# Minibinder mutations against an FG-GAP repeat-containing protein

A glutamate ends the target chain shown here, from an FG-GAP repeat-containing protein of Bacteroidota, and two arginines of the 71-residue starting minibinder paired with it. Both the structures and the binding effects described below were computed rather than measured, and could be mistaken.

Target sequence: MRPFLLIIFLVTLIAGHSQTPTLPTWFSDAIKSKGLDKKYDISSFLKPSFLQADFSGDATQDIAVLVIEKGTKRKGILLIHGRTREHFLFGAGTAFGSGDKDFKWADKWKIYTKKTAYETQFDKESGDILGSKEIKLARPGIIIEDYEDGAALAGGIIYWNGKKYIWIHQGE

Starting binder: MIRVERVVVKPRKRRGYYFLIVYLDVDGREIVLSLVLYLDESGSLTLIYIMVTDPEKDDVEFYWVPEVLFR

Backbone model:
């Protein structure tokens, strides 16, 4: 029996899993070539520091990173489609959904892989909650949420509808 | 098996809405309920939805109340 070899393997595995993965070279090249590095700093204000999935549905991996707008320090997300190199800003000075121009409220983000989302419906005039609307999803999205003491409060799903990114409001 | 550990009530920015946050111990696991309540002008309290957060699973489930308690 080799019990000390198992311990060494477990320690090695834990150390490997604790390392932050690096962004693929194409993404860093795209930021530089588009001049986005002059406006934004890549940040790790949430975990993980980036998300990778086929958000656009074109069978090519897309990447979203957390960014901070230079000068203003407003927080947001920069997403680049891997095939087309088209880029999108959510927050960091660009208003998007209920997240507005500064995503400083966000505590968690992750890839949203469920095939259904329930979007909060609001009365346009009163702001009252009317209920929810079921939306069927063909592609993964990004869910971003605020928390307080372990309780989820609200958020949104950033989702490619085939033509543009939309905000699917979650909770209040 | 289920124990209420803490209850917190917080007003929301949206007029008449309140967060009722219930921290549960379910068989040794922390589960957090966030109930969204609406208090109308007549003093009636309506449950709109419940969010269930399981921090161990990094998961949030929404349970909308389709039977309209306020209709």
């Amino acid at each position: 029996m080799r019990p000390f070899l198992l311990i060494i393997f477990l320690v090695t595995l834990i150390a490997g899993h604790s390392q932050t993965p690096t962004l693929p070279t194409w993404f860093s090249d795209a930021i530089k070539s588009k001049g986005l590095d002059k406006k934004y700093d890549i940040s790790s204000f949430l975990k993980p520091s980036f998300l990778q999935a086929d958000f656009s549905g074109d069978a090519t991996q897309d990447i979203a990173v957390l960014v901070i707008e230079k000068g203003t320090k407003r927080k947001g997300i920069l997403l680049i489609h891997g095939r087309t190199r088209e880029h999108f800003l959510f927050g960091a000075g660009t208003a998007f959904g209920s997240g507005d121009k500064d995503f400083k409220w966000a505590d968690k983000w992750k890839i949203y892989t469920k095939k259904t989302a329930y979007e909060t419906q609001f009365d346009k005039e009163s702001g009252d909650i009317l209920g929810s609307k079921e939306i069927k999803l063909a592609r993964p999205g990004i869910i971003i949420e605020d928390y307080e003491d372990g309780a989820a409060l609200a958020g949104g799903i950033i989702y490619w509808n085939g033509k543009k990114y939309i905000w699917i409001h979650q909770g209040e | 098996m289920i124990r209420v550990e803490r209850v917190v009530v917080k007003p929301r920015k949206r007029r008449g809405y309140y967060f009722l946050i219930v921290y549960l111990d379910v068989d040794g696991r922390e589960i957090v309920l966030s109930l969204v309540l609406y208090l109308d002008e007549s003093g009636s309290l309506t449950l709109i939805y419940i969010m269930v957060t399981d921090p161990e699973k990094d998961d949030v489930e929404f349970y909308w109340v389709p039977e309209v308690l306020f209709r």

## Round 1: R to P at position 14

R to P at position 14 was flagged for a predicted loss of affinity. From a binder loop, R14 had rested against target F122 and I129, hydrogen-bonded to the G127 backbone and formed a salt bridge with the terminal E172. The mutant could not be placed reliably on the target, so the cause is uncertain, although proline lacks arginine's reach and charge.

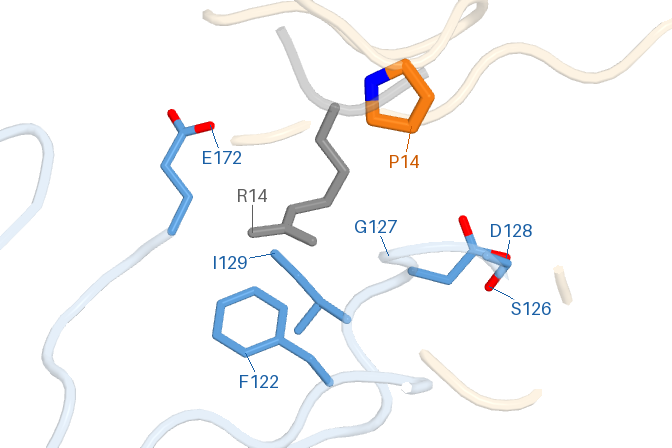
R to P at position 14, with the old side chain gray, the new one orange, and target residues including F122, G127, I129 and E172 blue. Only one of the repeated predictions is pictured each time, with dashes for its possible hydrogen bonds; the description keeps to bonds found in a majority of the models.

## Round 2: D to K at position 58

Relative to the working design, still the starting sequence, D to K at position 58 gave a poorer predicted binder. D58, in binder strand 5, had made a salt bridge with target K108 and a backbone hydrogen bond with K110. No dependable model of the complex emerged, but repulsion by these lysines is plausible.

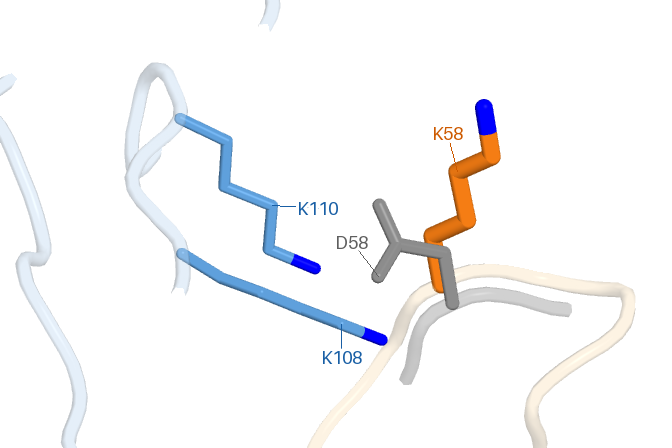
D to K at position 58, with target K108 and K110.

## Round 3: R to S at position 12

R to S at position 12 appeared highly favorable to predicted binding and entered the working design. The loop arginine had lain against target E172 in a salt bridge, whereas serine made a hydrogen bond to it. Binder F19 gained contact with E172 and binder Y23 bonded to the target E148 backbone, while binder R14 lost its salt bridge. A small polar residue may relieve crowding around E172.

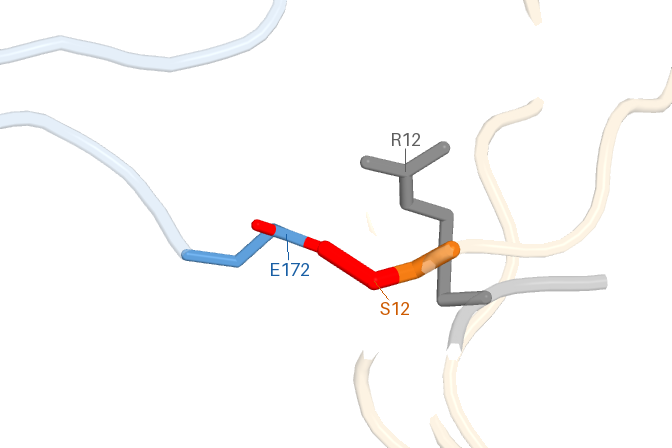
R to S at position 12, with target E172.

## Round 4: Y to P at position 23

Y to P at position 23 registered as neutral for predicted affinity and was not kept. In strand 2, tyrosine had touched target D149 and bonded to the E148 and D149 backbones; proline made no lasting contact. New interactions, including salt bridges from binder K10 to D149 and binder R14 to target E172, may have compensated.

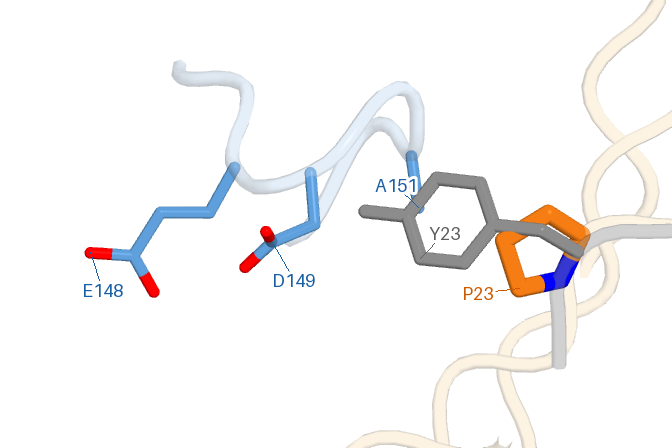
Y to P at position 23, with target E148, D149 and A151.

## Round 5: I to W at position 21

Compared with the working design, I to W at position 21 weakened modelled binding. Isoleucine in strand 2 had contacted target A151, and tryptophan also reached E148 and L153. However, binder Y23 and T53 lost hydrogen bonds to the target backbone at E148 and A152, suggesting that the bulky ring disturbed its neighbors.

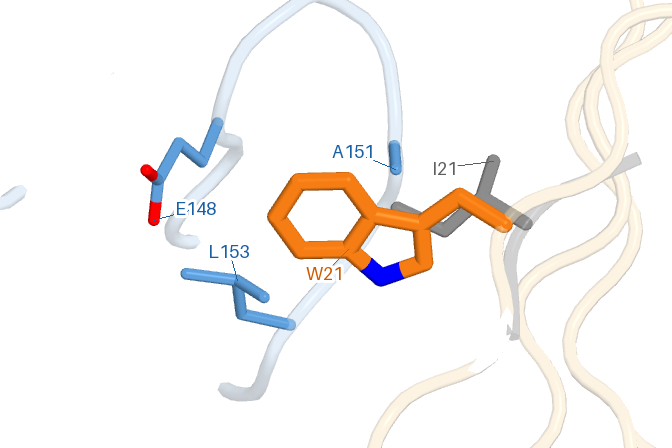
I to W at position 21, with target E148, A151 and L153.

## Round 6: F to Y at position 19

F to Y at position 19 seemed inconsequential for predicted binding and was set aside. Either ring, on strand 2, lay against target L153 and E172. Tyrosine added a hydrogen bond to E172, and binder R14 regained its salt bridge but lost contact with target I129. The new bonds may merely have replaced interactions with water.

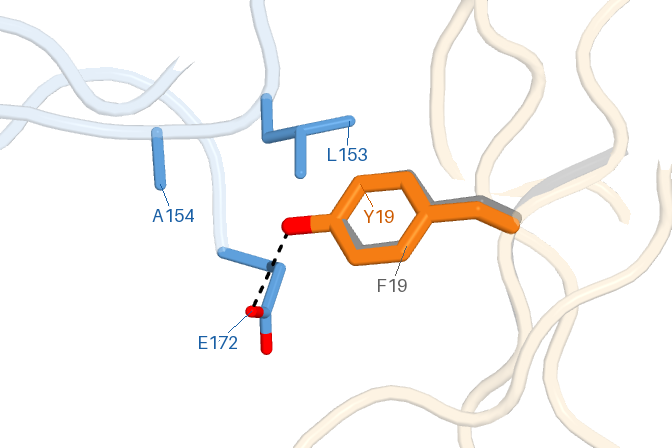
F to Y at position 19, with target L153, A154 and E172.

## Round 7: W to I at position 64

The prediction for W to I at position 64 flagged an affinity loss. From strand 5, tryptophan had covered target T120, I129, G131 and S132. Isoleucine reached only G131 and S132, probably because a short branched side chain cannot span this surface as a broad ring can.

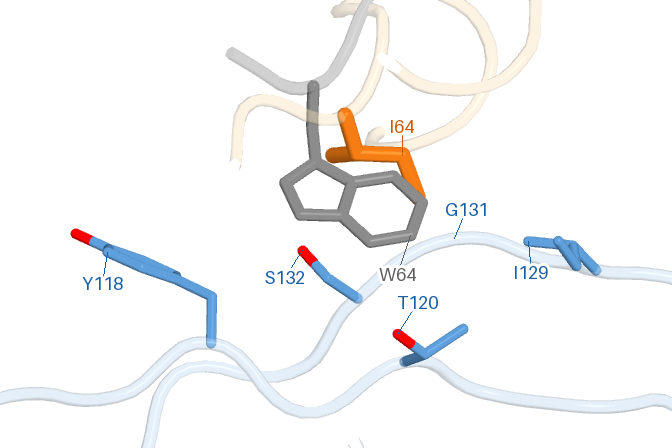
W to I at position 64, with target Y118, T120, I129, G131 and S132.

## Round 8: Y to H at position 23 and P to R at position 66

Relative to the working design, Y to H at position 23 with P to R at position 66 made a better predicted binder, and both were carried forward. H23 kept tyrosine's contacts with target D149 and added a hydrogen bond to its side chain, but lost the bond to E148. In strand 6, R66 bonded to the target I129 backbone, where proline had made no persistent contact. Binder R14 also recovered its salt bridge with target E172. Neither mutation can be credited alone.

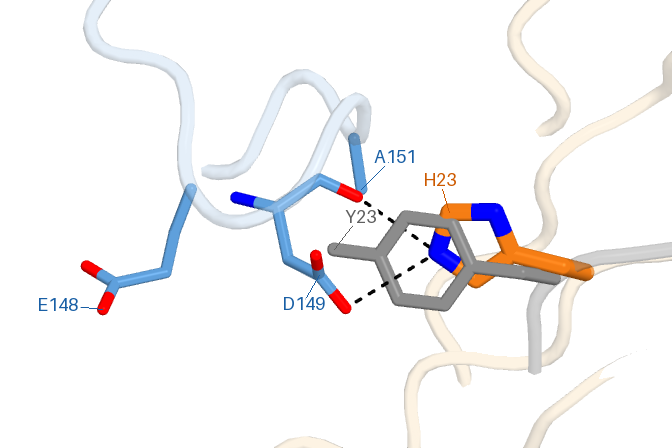
Y to H at position 23, with target E148, D149 and A151.

## Round 9: F to I at position 62

F to I at position 62 appeared favorable to computed binding and was retained. Phenylalanine in strand 5 had contacted target Y118 and S132, whereas isoleucine settled against Q170. Binder W64 now touched target Y118 in place of L130, and binder Y49 and M51 gained contacts with target L153. The smaller side chain may have let its neighbors fit more closely.

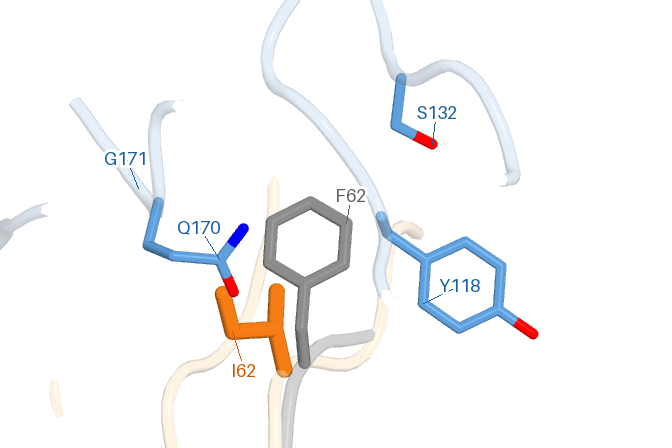
F to I at position 62, with target Y118, S132, Q170 and G171.

## Round 10: W to H at position 64

W to H at position 64 was flagged for a large predicted loss of affinity. Histidine kept contact with target G131 and S132 but gave up Y118, T120 and I129, and binder Y49 and R66 lost hydrogen bonds to the target backbone. As with isoleucine, the replacement probably offered too little nonpolar surface.

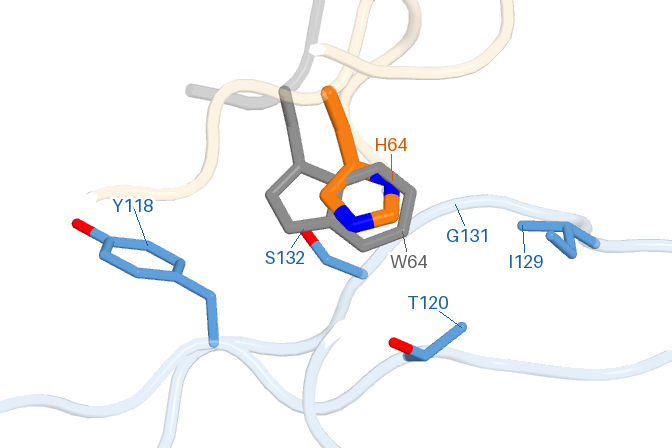
W to H at position 64, with target Y118, T120, I129, G131 and S132.

## Round 11: R to E at position 66

Against the working design, R to E at position 66 gave an equivalent predicted binder, so arginine stayed. R66 had bonded to the backbone of target I129 and L130, while glutamate only grazed L130, G131 and S132. Those bonds thus seemed dispensable, and the gain in round 8 may have owed more to H23 or to removing proline.

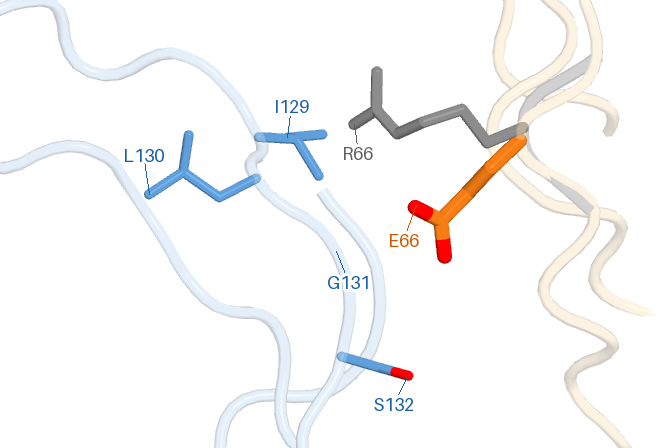
R to E at position 66, with target I129, L130, G131 and S132.

## Round 12: I to Q at position 62

I to Q at position 62 seemed unfavorable to modelled binding. Glutamine lost isoleucine's contact with target Q170 and merely brushed Y118 and G171. The contacts of binder Y49 and M51 with target L153 also disappeared. Taken with the phenylalanine result, this suggested a preference for a compact hydrophobic residue.

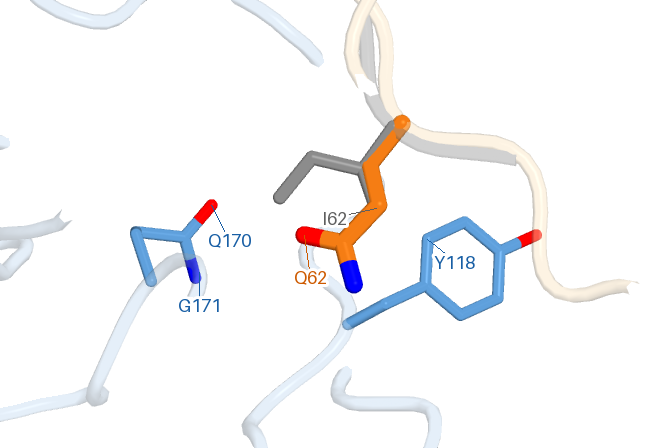
I to Q at position 62, with target Y118, Q170 and G171.

## Round 13: K to H at position 10

K to H at position 10 registered no clear change in predicted affinity and was not adopted. Histidine in strand 1 still lay against target E148 but lacked lysine's salt bridge, which apparently contributed little.

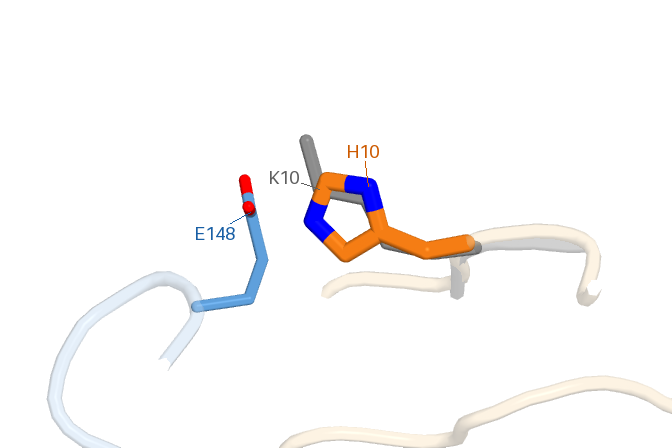
K to H at position 10, with target E148.

## Round 14: T to V at position 53

Relative to the working design, T to V at position 53 left expected binding about the same, and threonine remained. In strand 4, valine kept contact with target Y147 and exchanged a hydrogen bond to the A152 backbone for packing against A151 and A152. The two effects may have cancelled.

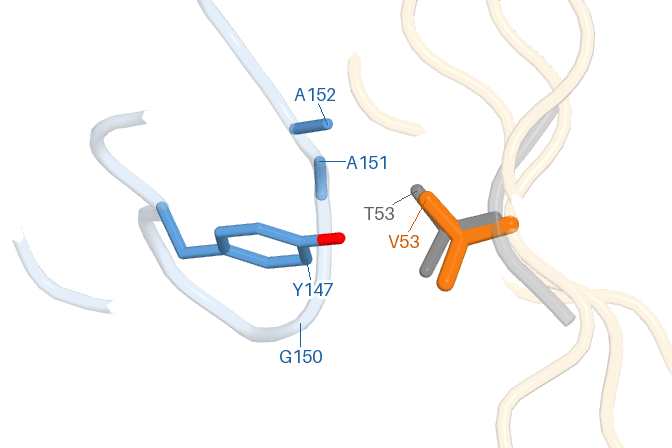
T to V at position 53, with target Y147, G150, A151 and A152.

## Round 15: L to M at position 33

L to M at position 33 appeared immaterial to predicted binding and was dropped. Leucine in strand 3 had only skimmed target A151, and methionine held no stable contact, consistent with a peripheral position.

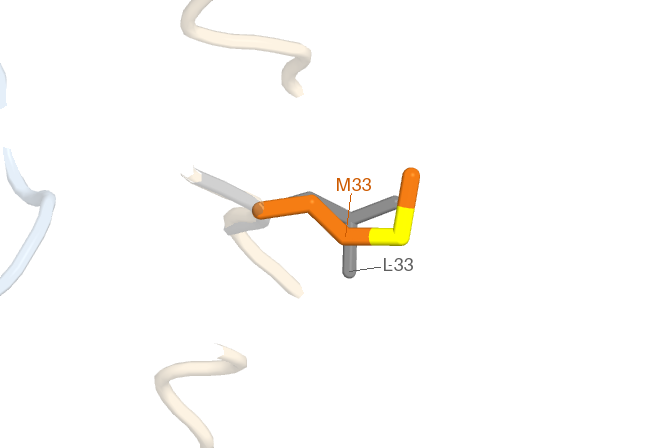
L to M at position 33, with no target residue close enough to be drawn.

## The resulting design

The best design overall carried S12, H23, I62 and R66, and its predicted binding was far better than that of the start.

Final binder: MIRVERVVVKPSKRRGYYFLIVHLDVDGREIVLSLVLYLDESGSLTLIYIMVTDPEKDDVEIYWVREVLFR

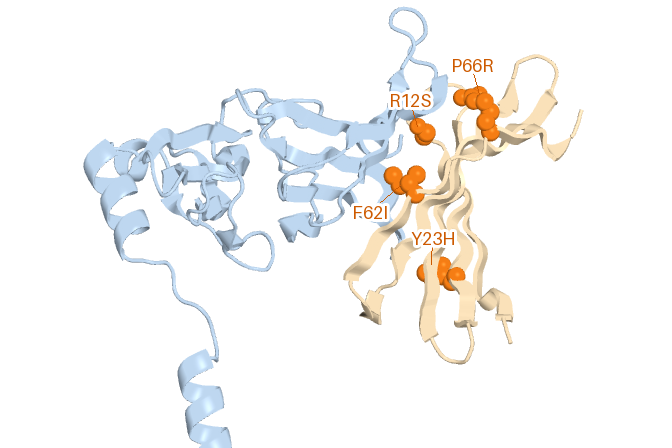
The final complex, with the target pale blue, the binder pale orange and side chains that differ from the start as orange spheres.

## What the target wants from a binder

The predictions favor tryptophan at binder position 64, spread across target Y118, T120, I129, G131 and S132, with a compact hydrophobic residue such as isoleucine at 62. Near target E172, they favor a small polar serine at 12 and arginine at 14, although the latter was compared only with proline. They also favor aspartate at 58 facing target K108, isoleucine at 21 against target A151, and the combination of histidine at 23 with arginine or glutamate at 66.

Binder positions 10, 19, 33 and 53 tolerated the substitutions tried. The changes to avoid, on these predictions, are smaller side chains at 64, phenylalanine or glutamine at 62, arginine at 12, proline at 14, a bulky ring at 21 and positive charge at 58.